# Binding a DUF5678 domain with a small helical protein

A leucine in the first turn of a helix is the landmark of this site, lying beside a sheet that offers both nonpolar side chains and exposed backbone. It belongs to the target, a DUF5678 domain-containing protein from Bacteria candidate phyla. The binder is a helical minibinder of 86 residues.

Target sequence: MSHLTDGDRNKLADVLYDKYGKPLEKEHWGEFVAISPKGKSIVAPTLLEAMRKATAKFGRGNFLFKVGPRVVGTAL

Starting binder sequence: SLEELERRLDEYAQNLESVSPRDFASFAKLFRRARKALSPEERAELDEFFLIVAAMLIQEFEREGKDPEEIAALKAEVDRVKAERQ

Folding the sequences together gives this model.
Amino acid sequence: MSHLTDGDRNKLADVLYDKYGKPLEKEHWGEFVAISPKGKSIVAPTLLEAMRKATAKFGRGNFLFKVGPRVVGTAL
Amino acid sequence: SLEELERRLDEYAQNLESVSPRDFASFAKLFRRARKALSPEERAELDEFFLIVAAMLIQEFEREGKDPEEIAALKAEVDRVKAERQ
Repeated sequence: MSHLTDGDRNKLADVLYDKYGKPLEKEHWGEFVAISPKGKSIVAPTLLEAMRKATAKFGRGNFLFKVGPRVVGTAL
Repeated sequence: SLEELERRLDEYAQNLESVSPRDFASFAKLFRRARKALSPEERAELDEFFLIVAAMLIQEFEREGKDPEEIAALKAEVDRVKAERQ
């Protein structure tokens, strides 16, 4: 996963959000979701909380999204 | 302080559409100075958080059609953080 190009990471992020993020939009709009490369997800009211919970449970390298407008956060 | 930097980054993430590239670039310069006083472990986590927020903001700025020169200047500050992590 860490060997992906920026374009490949963007494609993976799109797939992950479509599958795990879009279902959250009705009830979690404006909250944050962390999604691991393997598709596990955590929702939190702040980005820092989502990041920390996901790191604790899934390790580093998660994709972070604000539920709603499609923007992707990653440290890679 | 670490907590203040974390709070400001969360505020940026909460208000993505209200942030200007110039304002976040100014924060990025402050962040680069402030991170030097952190322990290596604190710095590693905070760098990750900063880069996540920066990636979200740059995408939002590009979607909104913000000034490309200002976005490029911000990207340069972000690249410096990435380089300093390695």

Every structure here, and every gain, loss or lack of change in binding, is a computed estimate rather than a measurement. Each design makes a substitution in the running best and is compared with it.

## The binder's first helix and the target helix

What happens when binder Glu6 is changed to Leu? Predicted affinity stays about the same. Glu6 rests against target Leu48 and forms a salt bridge with target Arg52. Leucine keeps the Leu48 contact but has no charge for the bridge, and elsewhere binder Glu48 settles against target Arg60. The bridge appears dispensable, and the starting design remains the running best.

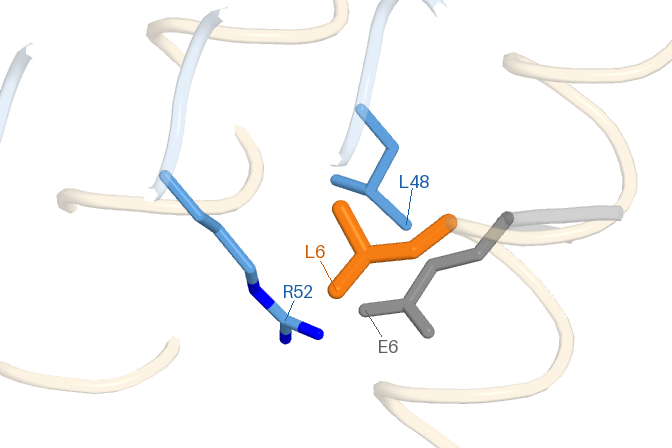
Glu6 to Leu near target Leu48 and Arg52, with the old side chain in gray, the new one in orange and target residues in blue. These views use one predicted model apiece and draw its polar contacts as dashes; the text goes by what most predictions agree on, which may be fewer bonds.

How does the binder respond to Asp10 to Val? Computed binding goes down. Asp10 hydrogen-bonds to the backbone of target Leu47 and Leu48. The first turn of a helix has unpaired NH groups, which a carboxylate is well suited to cap. Valine can only lean against Leu48, and binder Ala13 and Gln14 also lose touch with target Phe32. The cap probably helps seat this whole binder helix, so Asp10 stays.

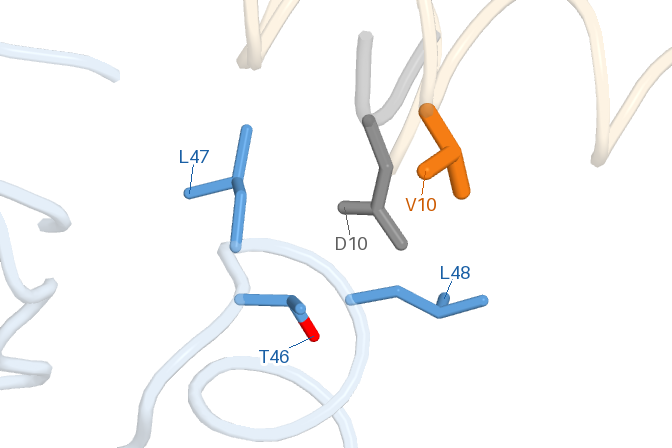
Asp10 to Val beside target Thr46, Leu47 and Leu48.

## The margins of the interface

What does Glu48 to Ala do in the binder's third helix? The predicted effect is positive. Glu48 lies against target Met51 and Ala75 and forms a salt bridge with target Arg60, whereas alanine makes no lasting contact with the target. Other contacts shift. Binder Ala13 gains a backbone hydrogen bond to target Lys66, binder Leu16 reaches target Val71, and binder Ile52 reaches target Ala75, while binder Leu51, Met56 and Gln59 each give up some packing.

A plausible reading is that the small, helix-favoring alanine lets the binder settle into a better position, which is worth more than the salt bridge. This design becomes the running best, and Ala48 is carried forward.

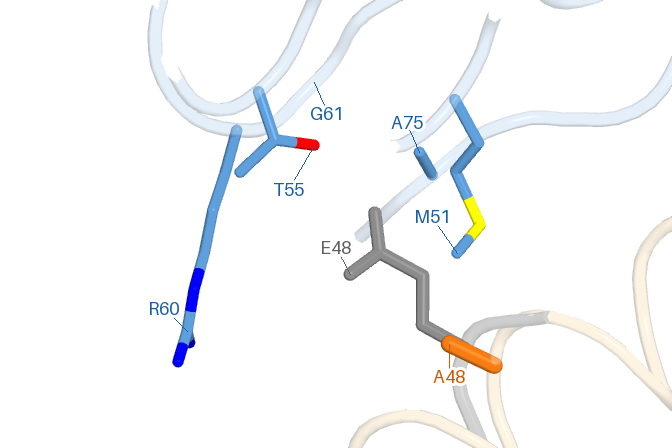
Glu48 to Ala, shown with target Met51, Arg60 and Ala75.

And Asn15 to Asp, in the loop after the binder's first helix? This design is a poorer predicted binder. Asparagine only grazes target Lys66, and aspartate does the same, forming no salt bridge despite its opposite charge. The contacts do not explain the decline, and Asn15 is kept.

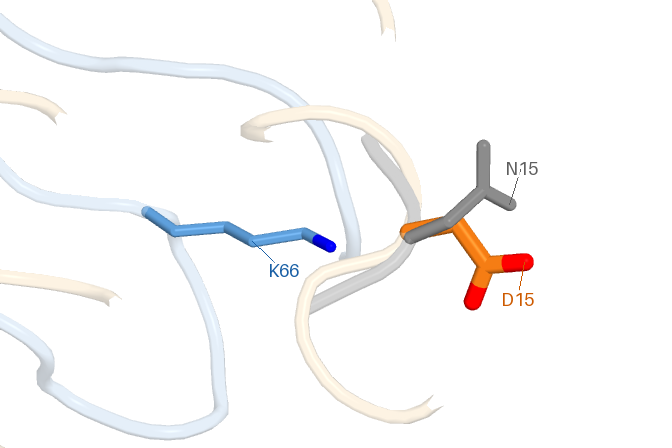
Asn15 to Asp near target Lys66.

What follows from Arg85 to Asp, near the binder's C-terminus? Predicted affinity falls. In the running best, Arg85 just brushes target Leu76, and aspartate has no persistent contact at all. Leu76 ends the modelled target chain, so a negative side chain may be less welcome than a positive one near its terminal carboxylate. The substitution is dropped.

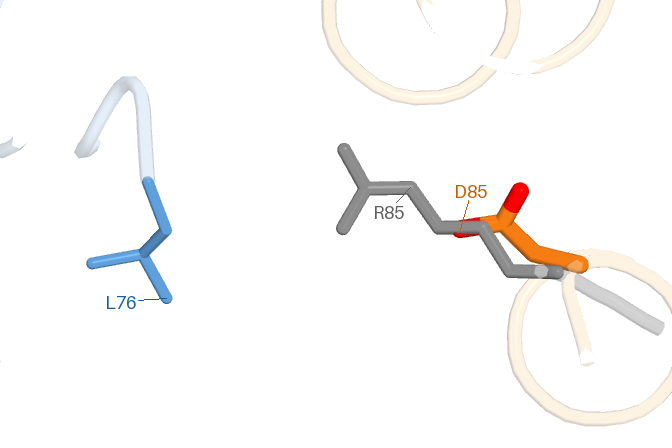
Arg85 to Asp near target Leu76.

How about Arg85 to Trp? This substitution is predicted to diminish binding. Tryptophan turns the glancing contact with target Leu76 into real packing, yet the added contact brings no net benefit. Both replacements remove a positive charge and a good helix-forming residue, and either loss could be the cause. Arg85 remains.

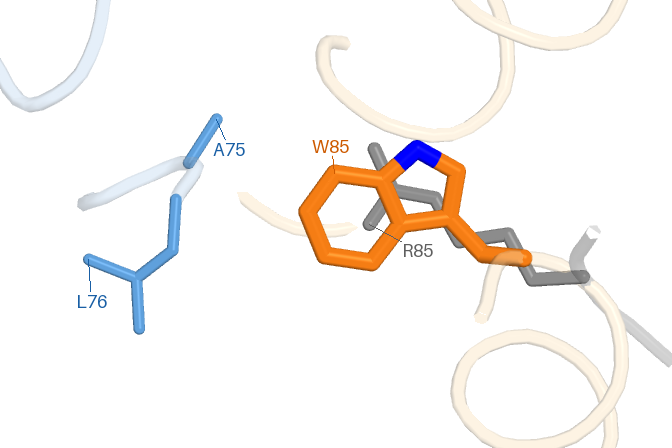
Arg85 to Trp beside target Ala75 and Leu76.

## The third helix across the target's strand and helix

What is the effect of binder Gln59 to Trp? Computed binding goes down sharply. Gln59 lies against target Val71 and hydrogen-bonds to the backbone of target Val72. Tryptophan preserves the Val71 contact but loses the hydrogen bond. An exposed strand edge offers backbone groups in fixed directions, and glutamine's flexible amide probably meets them in a way the rigid ring cannot. The running best is unchanged.

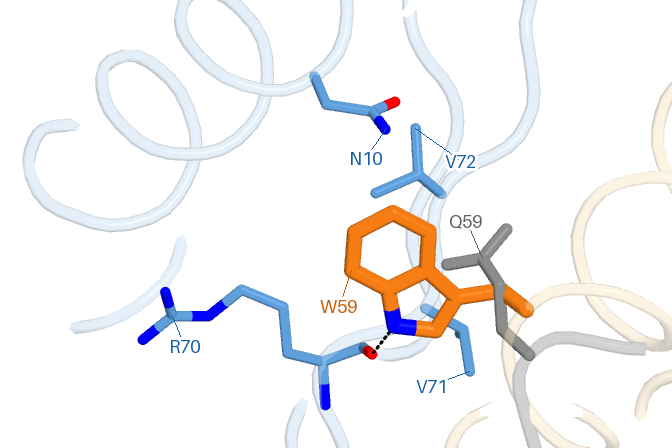
Gln59 to Trp next to target Arg70, Val71 and Val72.

How does binder Phe49 to Trp fare? The predicted effect is strongly negative. Both rings sit against target Leu47, Leu48 and Met51, so the damage shows up nearby: binder Asp10 loses its hydrogen bonds to the Leu47 and Leu48 backbone, and binder Glu6 parts from Leu48. The larger ring seems to push the binder's first helix off the target. As with Asp10 to Val, loss of the cap accompanies weaker predicted binding. Phe49 is retained.

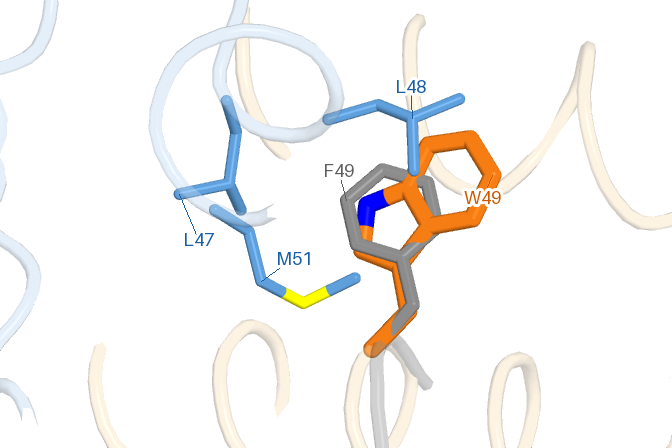
Phe49 to Trp against target Leu47, Leu48 and Met51.

What comes of binder Arg63 to Leu? Predicted affinity falls steeply. Arg63 hydrogen-bonds to the backbone of Arg70 in a target loop. Leucine is shorter, has no side-chain donor, and merely skims target Arg70 and Val71. Binder Leu16 also comes away from target Lys66 and Val71. The arginine likely fastens this end of the interface, and it stays in place.

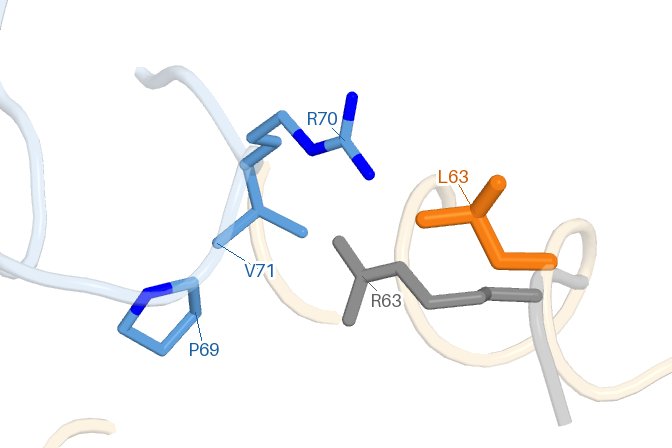
Arg63 to Leu near target Pro69, Arg70 and Val71.

## The middle of the interface and its helix-side rim

What happens with binder Ile52 to Leu? The result is a much poorer predicted binder. Ile52 spans the site, touching Leu47 and Met51 on the target helix and Leu64, Gly73, Thr74 and Ala75 on the sheet. Leucine holds Leu47, Met51 and Leu64 but loses the stretch from Gly73 to Ala75. Binder Ala13 loses its backbone hydrogen bond, and binder Glu45 and Met56 lose some packing, although binder Glu17 gains a salt bridge with target Lys66.

The two isomers are the same size, so shape is the likely issue: isoleucine branches closer to the backbone and seems to fit this surface more closely. Leucine is not adopted.

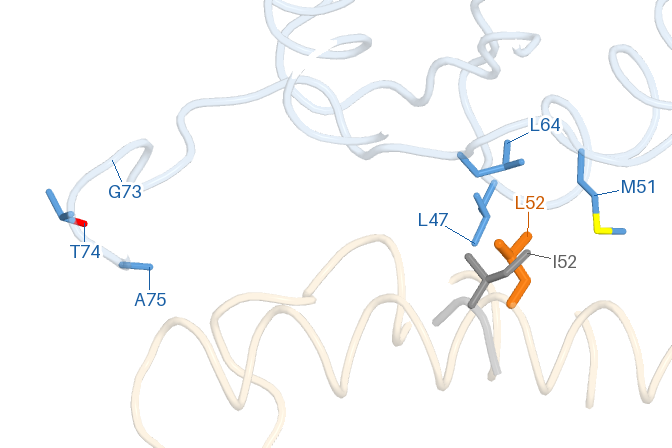
Ile52 to Leu among target Leu47, Met51, Leu64, Gly73, Thr74 and Ala75.

And if the substitution is Ile52 to His? Computed binding again goes far down. Histidine touches target Met51, Leu64 and Thr74 and adds a hydrogen bond to the Thr74 backbone, while binder Leu51 picks up target Leu76. However, the contacts with target Leu47, Gly73 and Ala75 disappear. Neither replacement reaches Gly73 or Ala75, which suggests that covering the full width of this patch matters more than an added polar bond. Ile52 is kept.

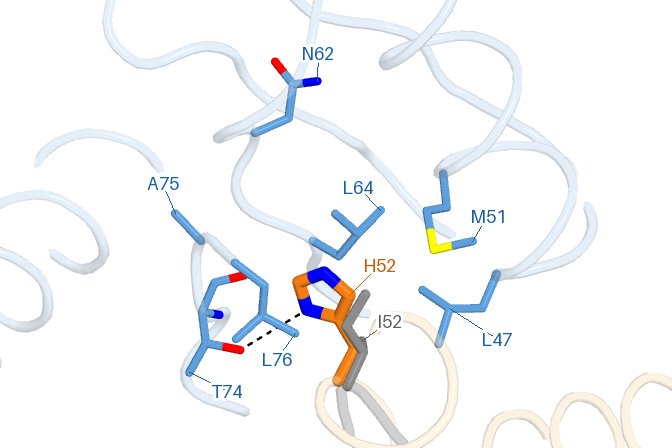
Ile52 to His with target Leu47, Met51, Leu64, Thr74 and Ala75.

Back in the binder's first helix, what does Glu6 to Gln do? The predicted effect is neutral. Glutamine keeps the contact with target Leu48 and gives up the salt bridge with target Arg52, while binder Met56 gains a contact with target Val72. This agrees with the leucine design: the position appears to tolerate any of these side chains that can rest on Leu48. With nothing gained, the running best keeps Glu6.

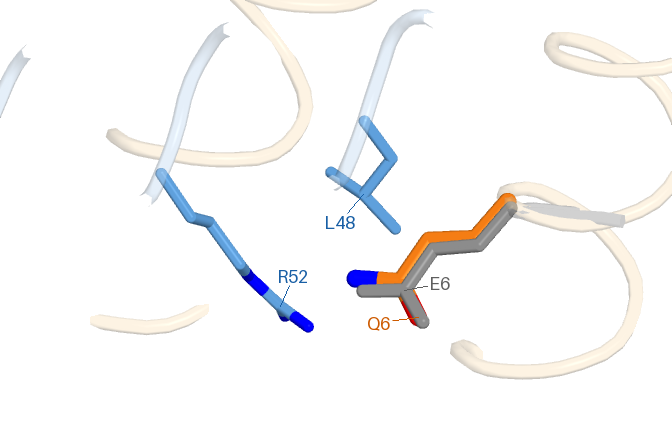
Glu6 to Gln near target Leu48 and Arg52.

What about binder Val53 to Met? It is predicted to diminish binding greatly. Valine is only at the edge of contact with target Leu47, and the longer methionine presses against it. Meanwhile binder Asp10 loses its hydrogen bond to the Leu47 backbone, binder Glu45 leaves target Met51, and binder Gln59 no longer rests on target Val71. The extra length probably crowds a space that is already well filled, so Val53 stays.

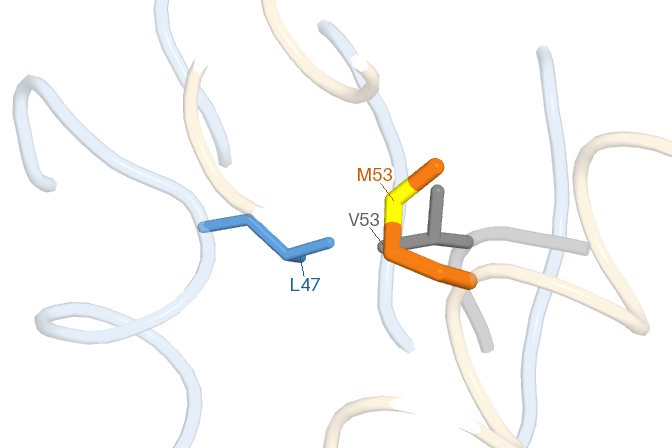
Val53 to Met beside target Leu47.

How does binder Met56 to Phe turn out? Predicted affinity rises. Methionine touches target Leu47, Leu64, Phe65 and Val71. Phenylalanine keeps all of these and extends to target Phe32 and Val72, with no contacts lost elsewhere. A flat, rigid ring seems to fill this broad nonpolar hollow better than a thin, flexible chain. The design, carrying both Ala48 and Phe56, becomes the running best.

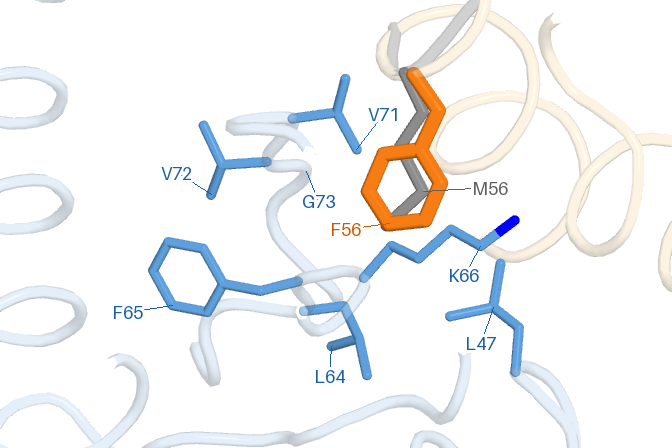
Met56 to Phe among target Leu47, Leu64, Phe65, Val71 and Val72.

## Polar contacts on either flank

What does binder Gln59 to Lys bring? The predicted effect is negative. Lysine still lies along target Val71 but, like tryptophan, loses the hydrogen bond to the target's Val72 backbone. Two very different replacements share this loss, which points to the amide, able both to donate and to accept, as the useful feature. Gln59 is retained.

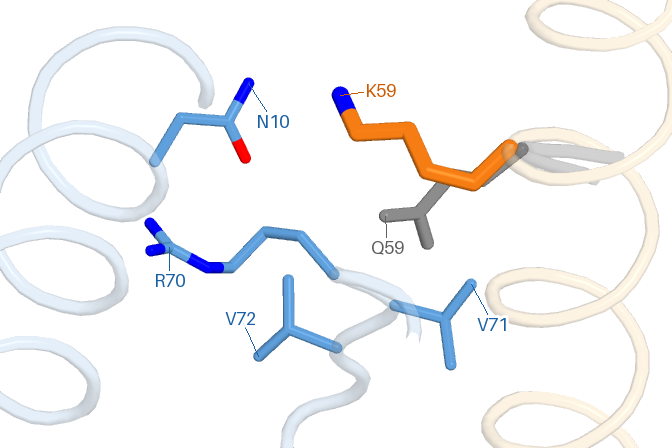
Gln59 to Lys next to target Arg70, Val71 and Val72.

What is the outcome of binder Glu45 to Tyr? Computed binding goes down by a wide margin. Glu45 lies against target Met51 and Arg52 and forms a salt bridge with Arg52, while tyrosine keeps only Met51. Binder Asp10 gains packing with target Leu48, but binder Ala13 and Gln14 lose their backbone hydrogen bonds to target Lys66, and Gln14 leaves target Phe32. The lost charge pair and a shift caused by the bulky ring may both contribute. Glu45 stays.

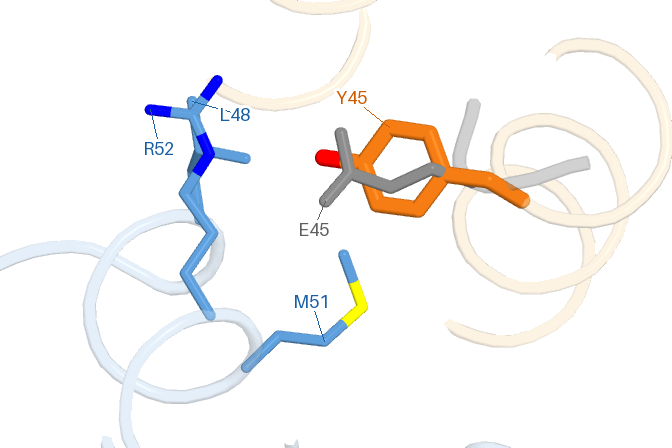
Glu45 to Tyr with target Leu48, Met51 and Arg52.

## The resulting complex

The best design overall combines Glu48 to Ala with Met56 to Phe. It is a far better predicted binder than the starting design, and its interface is modelled with confidence.

Final binder sequence: SLEELERRLDEYAQNLESVSPRDFASFAKLFRRARKALSPEERAELDAFFLIVAAFLIQEFEREGKDPEEIAALKAEVDRVKAERQ

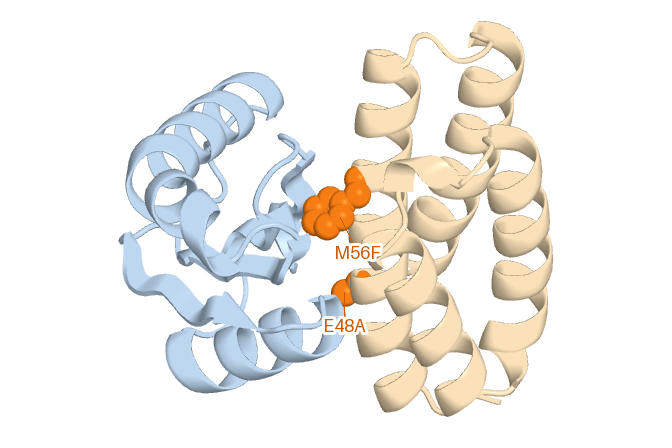
The whole final complex, with the target in pale blue, the binder in pale orange and the side chains that differ from the start as orange spheres.

## What this target wants from a binder

The predictions favor a closely fitted nonpolar center on the binder's third helix. Position 49 suits phenylalanine against target Leu47, Leu48 and Met51. Position 52 suits isoleucine, reaching from the target helix to Gly73 and Ala75. Position 56 suits a phenylalanine ring in the hollow between target Phe32, Leu47, Leu64 and Val71. Beside this center, they favor small side chains: alanine at binder position 48 and valine at 53.

Around it, the predictions favor polar groups that meet the target's backbone. Binder Asp10 caps the helix at target Leu47 and Leu48, binder Gln59 bonds to target Val72, and binder Arg63 bonds to target Arg70. Binder Ala13 and Gln14 add backbone bonds to target Lys66. Salt bridges need judging individually: glutamate is favored at binder position 45, optional at 6, and less favorable than alanine at 48.

The changes to avoid, by these estimates, are extra bulk at binder positions 49 and 53, a different shape at 52, and any substitution that gives up a hydrogen bond to the target's backbone. Binder Asn15 and Arg85 are also preferred over the replacements tried, though their contacts do not show why.